Side-chain replacements in a minibinder against a PPOX class F420-dependent oxidoreductase

The starting design is a 79-residue minibinder that lays its second and third helices against a PPOX class F420-dependent oxidoreductase from the Terrabacteria group. All structures and outcomes here are computed rather than measured, and real binding may differ.

Target sequence: MTSIPASHRLLLDAQVGVLATVSATGAPQATALWFLFDEADGAVRFSLNTARQKTKNLRTRPEASFLVLDPANPYRTIELRGSVEVAPDDDYAFAAQVGAKYGGVDLRTMDQPGETRVVATLRPRKVLTWGE

Starting binder sequence: MDFKNITEEEFVDYAVEVTYKLAYEGGVEEITPDEKRKIKAAARAYARRLKKEGKLGESTDASVREFAQLIVILVFDDR

Modelled complex:
């Protein structure tokens, strides 16, 4: 189990991080996104719509990198590398936890008919930090 | 904007306009009708939570801009 260093733990309280994924044909994608860090199991989780390219990428190639920079000091960073598990969130229970962090936004309203919501879980196998 | 006695609807209208401005400044060329619906739904949810907490009037231009930035990321990611 790879733990988050205490020196950089507070970066995971940030509002936005960057998730890097790779398509089935090897094309990289990096996008800013909302996230939740779960201190109890050391995982970062994302509420994703099944129509998004990043969700399609993770379904075929689960390896990902998640990066947070300190907006007050971009020299301070934490990167989490690992394999992402994708699971259904059909009752929107995880989406509601995300919404609570982000002003009460109801992520159900972001989905069209025929789209569903999933929870993507990154359990870090490698943690990389920079700066102080 | 003067937030002291702002109504929920006035707050929503303002937050939507700030979000449009940020989206265009960020390089969005056109905001589709569906994207407009999503922005309004997010702004309304935020306004309702602030109103329930008694905090609508504690808002500032800066706090609304910060929230609008999060909505731009939510609605326009993967574009």
């Amino acid at each position: 189990m790879t733990s988050i260093p205490a020196s950089h733990r507070l970066l995971l309280d940030a509002q936005v991080g960057v998730l890097a994924t790779v398509s089935a044909t090897g094309a990289p994608q990096a996008t800013a996104l909302w996230f939740l860090f779960d201190e109890a199991d050391g995982a970062v989780r994302f509420s994703l719509n099944t129509a998004r390219q990043k969700t399609k990428n993770l379904r075929t190639r689960p390896e990902a990198s998640f990066l947070v920079l300190d907006p007050a000091n971009p020299y301070r960073t934490i990167e989490l590398r690992g394999s992402v598990e994708v699971a259904p969130d059909d009752d929107y229970a995880f989406a509601a936890q995300v919404g609570a962090k982000y002003g009460g936004v109801d992520l159900r309203t972001m989905d069209q008919p025929g789209e569903t919501r999933v929870v993507a879980t990154l359990r870090p196998r490698k943690v990389l930090t920079w700066g102080e | 904007m003067d937030f002291k006695n702002i109504t929920e609807e006035e707050f929503v209208d303002y937050a939507v306009e700030v979000t449009y401005k940020l989206a265009y400044e960020g390089g969005v060329e056109e905001i589709t009708p569906d994207e407009k619906r999503k922005i309004k739904a997010a702004a309304r949810a935020y306004a309702r939570r602030l109103k329930k907490e008694g905090k609508l009037g504690e808002s500032t231009d800066a706090s609304v801009r910060e929230f609008a930035q999060l909505i731009v990321i939510l609605v326009f990611d993967d574009r």

Binder helix 2 runs along the target from Ala100 to Gln112. On helix 3, binder Leu70, Ile73 and Leu74 cover a largely nonpolar patch that includes target Val16, Trp34, Leu107 and Met110. Near the binder's C terminus, Asp77 and Asp78 meet the target's basic Arg52 and Lys54. Every replacement below is in the binder.

1. Introducing Asp34Glu, Tyr46Leu and Asp77Glu is predicted to lower binding sharply relative to the starting design. Binder Glu34 loses the hydrogen bond to target Gln112, and Leu46 only grazes target Gly103. Binder Glu77 keeps the salt bridges to target Arg52 and Lys54, but its extra length may displace neighbouring Asp78, which trades a hydrogen bond to the target Lys54 backbone for a salt bridge.

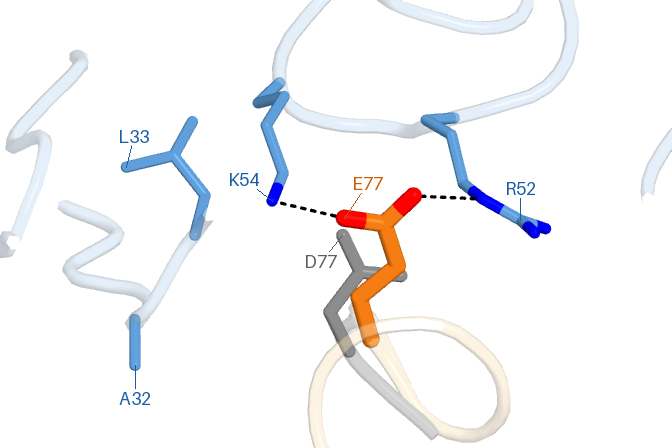
Asp77Glu, with the old side chain in gray, the new in orange, and target Ala32, Leu33, Arg52 and Lys54 in blue. Dashes in these pictures mark polar contacts in a single prediction; the discussion ignores those that don't recur across predictions.

2. Put simply, Tyr46Gly, Leu74Met and Asp78Glu are expected to make the binder stick far less tightly. The original residues contact target Gly103, Trp34 and Arg52, respectively, but the variant cannot be placed reliably, so its contacts are unknown. Glycine may destabilize helix 2 as well as removing the ring.

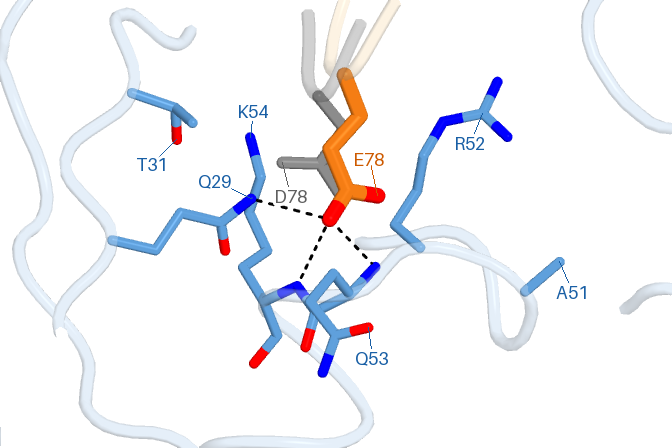
Asp78Glu beside target Gln29, Arg52, Gln53 and Lys54.

3. The Ala15Leu, Arg49Lys and Asp61Glu variant is predicted to leave the binder better able to bind, and it becomes the running best. Binder Lys49 still rests on target Gly103 but lacks arginine's hydrogen bond to the target Ala100 backbone, while positions 15 and 61 make no lasting contact. Binder Phe67 gains target Tyr102 and Gly103, and Ile73 gains target Leu33, although Ile71 leaves target Trp34. Helix 3 may sit better, but the contacts do not reveal which replacement is responsible.

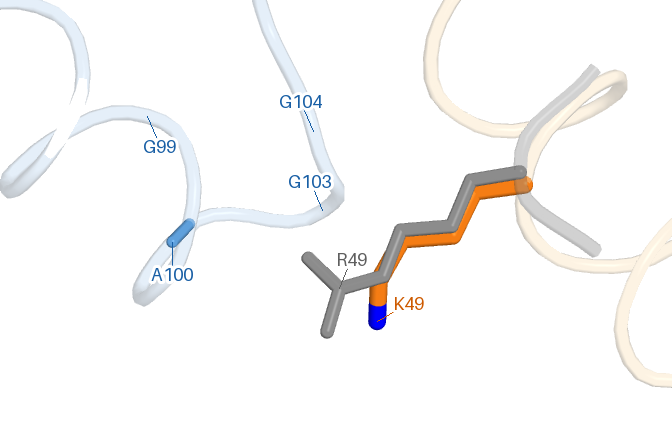
Arg49Lys beside target Ala100 and Gly103.

4. Computed affinity after Tyr46Thr, Lys49Leu and Leu74Val stands far below that of the running best. No dependable binding arrangement emerges. Valine may be too short to span target Trp34, Leu107 and Met110 as leucine does, and both threonine and valine branch at the beta carbon, which suits helices poorly.

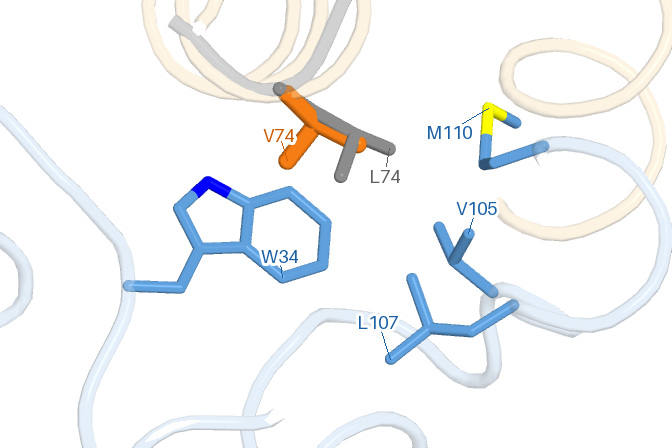
Leu74Val, with the variant laid onto the earlier design's pose, near target Trp34, Leu107 and Met110.

5. In the modelled complex, the Tyr46Phe and Asp78Asn variant is a strongly affinity-reducing change. Binder Phe46 extends its packing to target Tyr102 and Val105, but Asn78 keeps only target Arg52, losing hydrogen bonds to target Gln29 and the Gln53 and Lys54 backbone. That loss plausibly outweighs the added packing, since a carboxylate accepts hydrogen bonds more strongly than an amide.

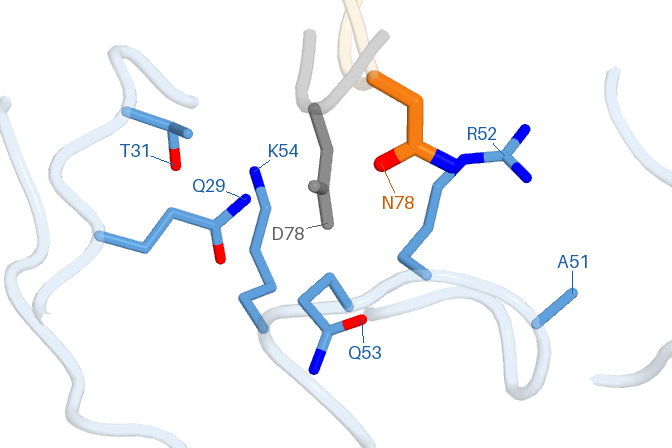
Asp78Asn among target Gln29, Arg52, Gln53 and Lys54.

6. Introducing Leu70Ile and Leu74Arg is expected to lower binding greatly. Both leucines lie against target Trp34 in the running best, whereas the variant has no trustworthy placement. Arginine would bring a charge into a nonpolar patch, a likely penalty that cannot be separated from the altered branching at binder position 70.

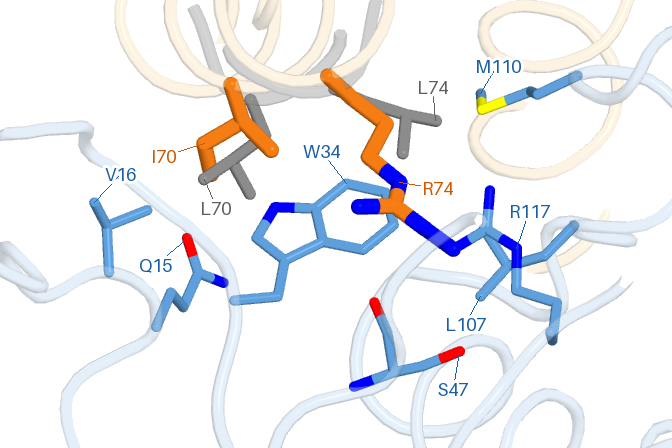
Leu74Arg and Leu70Ile near target Gln15, Trp34, Leu107 and Met110.

7. Put simply, Val75Phe and Asp78Asn make the modelled binder stick much less tightly. Binder Phe75 settles against target Met110, which valine only brushes, but Asn78 loses aspartate's hydrogen bonds and scarcely reaches target Arg52. Helix 2 also loses contacts with target Thr109. Again, added nonpolar contact seems unable to offset lost polar anchoring.

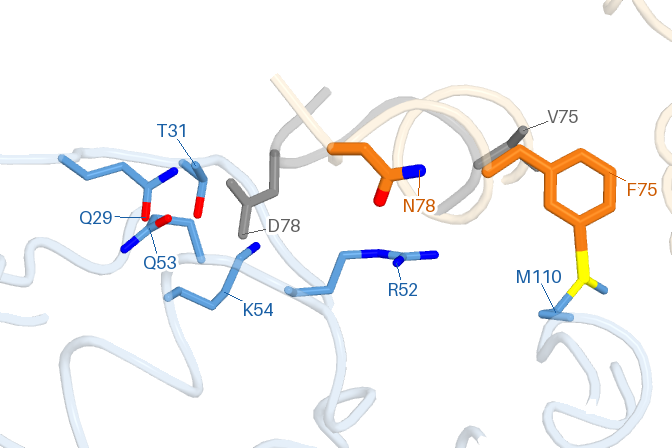
Asp78Asn and Val75Phe with target Gln29, Arg52, Lys54 and Met110.

8. The Asp34Asn, Val75Ile and Asp77Ser variant is predicted to leave the binder better able to bind, and all three replacements are carried forward. Binder Asn34 keeps the hydrogen bond to target Gln112, while Ile75 meets target Met110 and bonds through its backbone to target Arg52. Binder Ser77 exchanges aspartate's salt bridges for a hydrogen bond to the target Ala32 backbone, and Asp78 now pairs with target Lys54. One well-placed carboxylate may therefore suffice here.

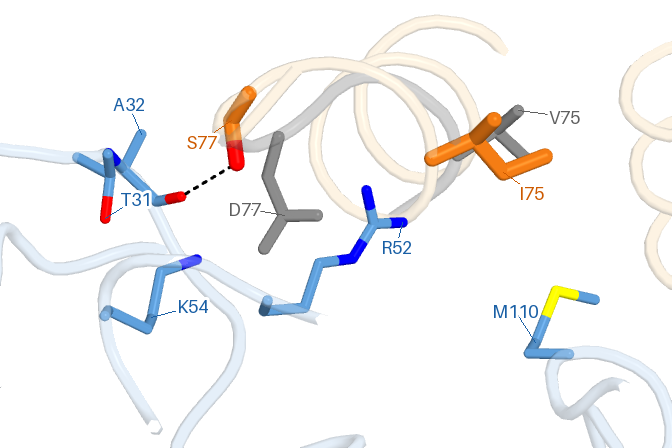
Asp77Ser and Val75Ile with target Ala32, Arg52, Lys54 and Met110.

9. Predicted affinity after Lys49Met and Asp78Gln stands far below that of the running best. Binder Met49 covers target Gly103 as lysine does. Binder Gln78 stays against target Arg52 and Lys54 but forfeits the salt bridge and aspartate's hydrogen bonds, making it the likelier cause.

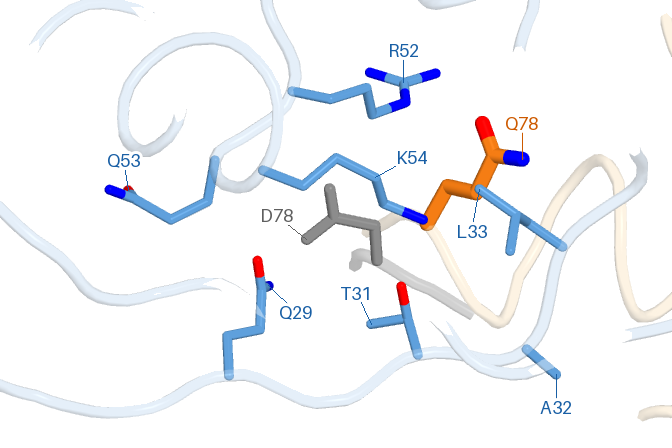
Asp78Gln beside target Gln29, Arg52, Gln53 and Lys54.

10. For the computed complex, the Glu35Gln and Ala45His variant is an affinity-enhancing change and becomes the running best. Binder position 35 has no stable contact before or after. Where alanine hardly reaches, histidine lies against target Val105, Asp106 and Thr109 and hydrogen-bonds to the Asp106 backbone, probably supplying the gain. The binder's tail also rearranges: Asp78 pairs with target Arg52, while Arg79 takes over contacts with target Gln29, Gln53 and Lys54.

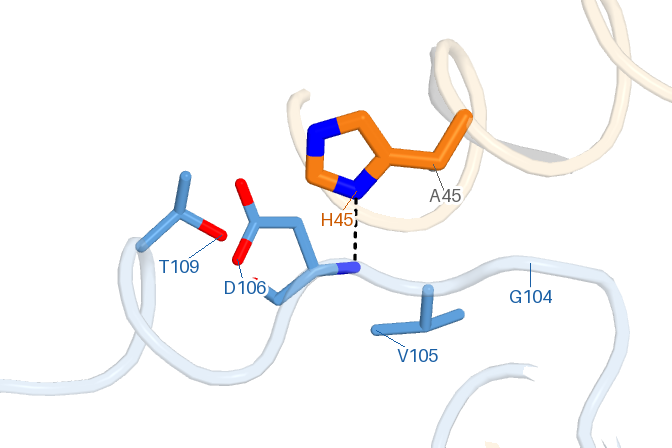
Ala45His facing target Gly104, Val105, Asp106 and Thr109.

11. Introducing Lys49Met, Phe67Tyr and Leu70Phe is predicted to lower binding steeply. Binder positions 49 and 70 keep their partners, but Tyr67 hydrogen-bonds to the target Tyr102 backbone and gives up target Gly103 and Val105. Binder Ala42 and His45 also lose contacts, suggesting that added bulk on helix 3 unseats helix 2.

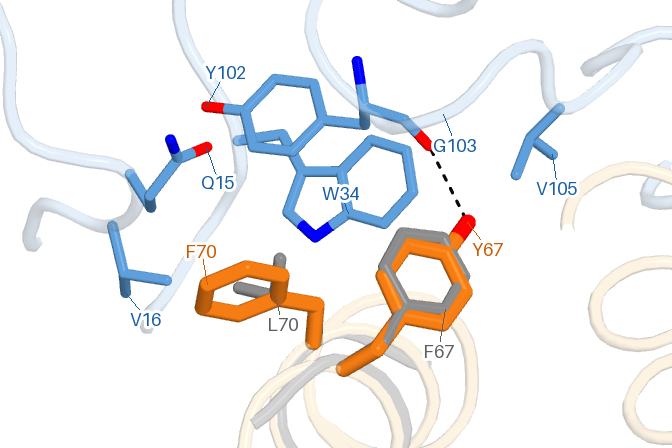
Leu70Phe and Phe67Tyr with target Gln15, Trp34, Tyr102 and Val105.

12. Put simply, Lys38Gln, Lys49Arg and Leu74Ile are expected to make the binder stick less tightly. Binder Arg49 regains its bond to target Ala100, but Gln38 lacks lysine's hydrogen bond to the target Met110 backbone, and Ile74 no longer packs against that methionine. A looser hold on target Met110 may explain the decline.

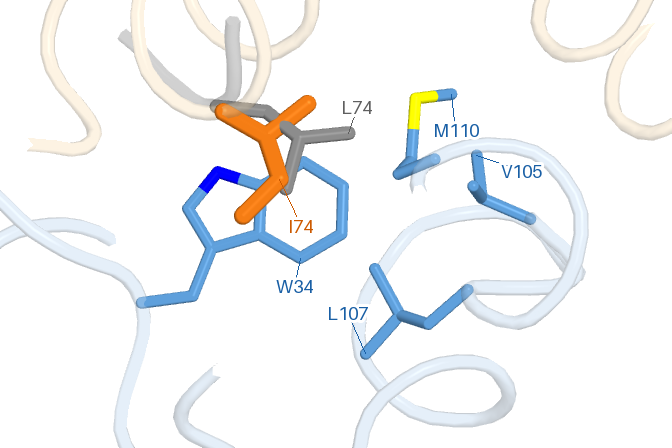
Leu74Ile among target Trp34, Val105, Leu107 and Met110.

13. The Arg37Leu, Glu66Arg and Asp78Asn variant is computed to leave the binder less able to bind. Binder Leu37 drops the hydrogen bond to target Gln112, and Arg66 merely skims target Gln15. Binder Asn78 still touches target Arg52 but, being neutral, cannot form the salt bridge. Either polar loss could contribute.

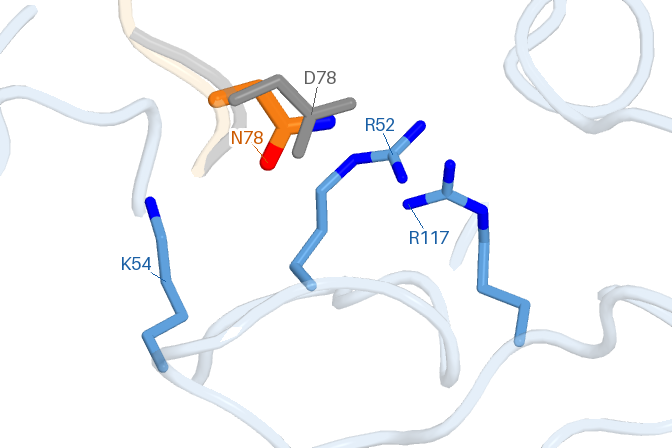
Asp78Asn near target Arg52, Lys54 and Arg117.

14. Modelled affinity after Tyr46Leu and Ile73Trp stands far below that of the running best. Binder Ile73 fits against target Val16, Ala32 and Leu33, where tryptophan may be too large. The variant yields no convincing complex, however, and removing the tyrosine from target Gly103 could also matter.

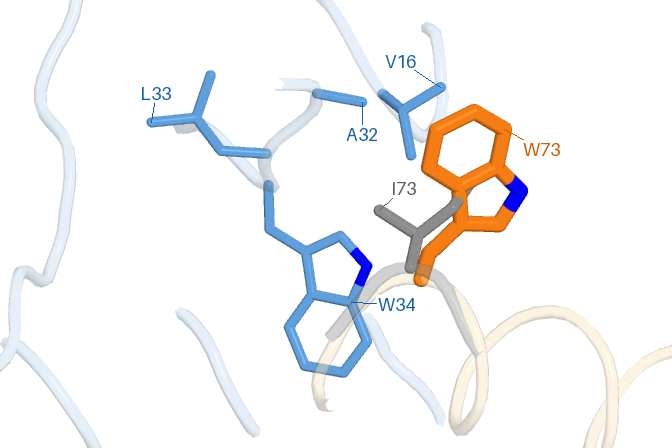
Ile73Trp beside target Val16, Ala32, Leu33 and Trp34.

15. For the predicted complex, the Asn34Ser, His45Ala and Arg79Leu variant is an affinity-reducing change. Binder position 34 remains marginal, while Ala45 surrenders histidine's packing and its bond to target Asp106. Binder Leu79 loses the backbone-mediated bonds to target Gln29, Gln53 and Lys54. The result supports a role for histidine without isolating it.

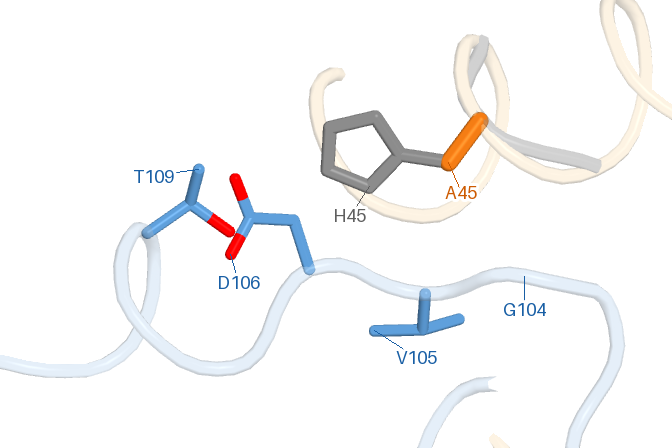
His45Ala opposite target Gly104, Val105, Asp106 and Thr109.

16. Introducing Ala42Ser and Leu70Met is expected to lower binding severely. Binder Ser42 still meets target Val105, and Met70 keeps leucine's partners while adding target Val16. Binder Lys38 loses its bond to target Met110, but the contacts do not explain so large a decline.

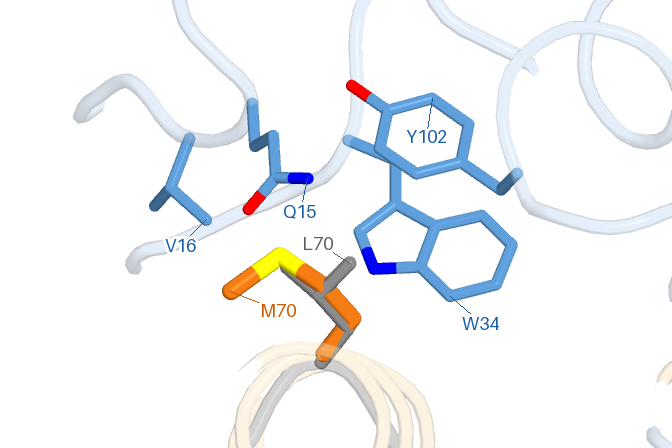
Leu70Met with target Gln15, Val16, Trp34 and Tyr102.

The best design overall is variant 10, which carries Ala15Leu, Asp34Asn, Glu35Gln, Ala45His, Arg49Lys, Asp61Glu, Val75Ile and Asp77Ser. It is predicted to bind far better than the starting design, and its interface is modelled with confidence.

Final binder sequence: MDFKNITEEEFVDYLVEVTYKLAYEGGVEEITPNQKRKIKAAARHYARKLKKEGKLGESTEASVREFAQLIVILIFSDR

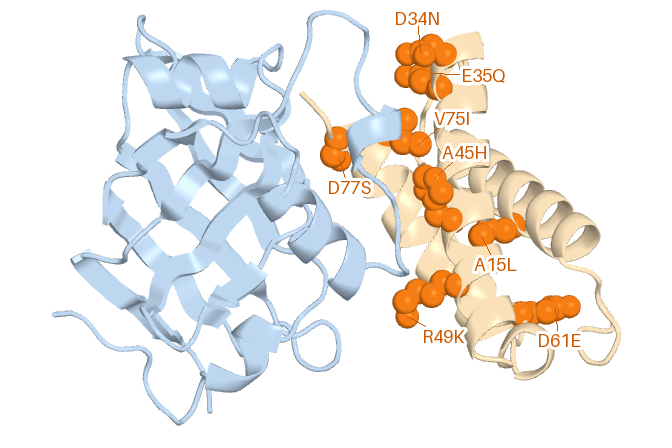
The final complex, with the target pale blue, the binder pale orange and side chains that differ from the start as orange spheres.

The predictions favor a binder whose helix 3 presents closely fitted nonpolar side chains: Phe67 against target Tyr102, Gly103 and Val105, Leu70 and Leu74 around target Trp34, Ile73 against target Val16, and Ile75 against target Met110. On helix 2 they favor a small Ala42 and a hydrogen-bonding His45 beside target Val105, with Tyr46 and Lys49 over target Gly103. The binder's long donors Arg37 and Lys38 reach target Gln112 and the Met110 backbone. At the binder's C terminus, the preferred combination is a small polar Ser77, an acidic Asp78 facing target Arg52, and Arg79 bonding through its backbone.

The predictions disfavor neutralizing or lengthening binder Asp78, exchanging Tyr46 or either leucine at target Trp34, and enlarging binder positions 67 or 73. Because every variant combines replacements, each of these preferences is an inference about the individual position.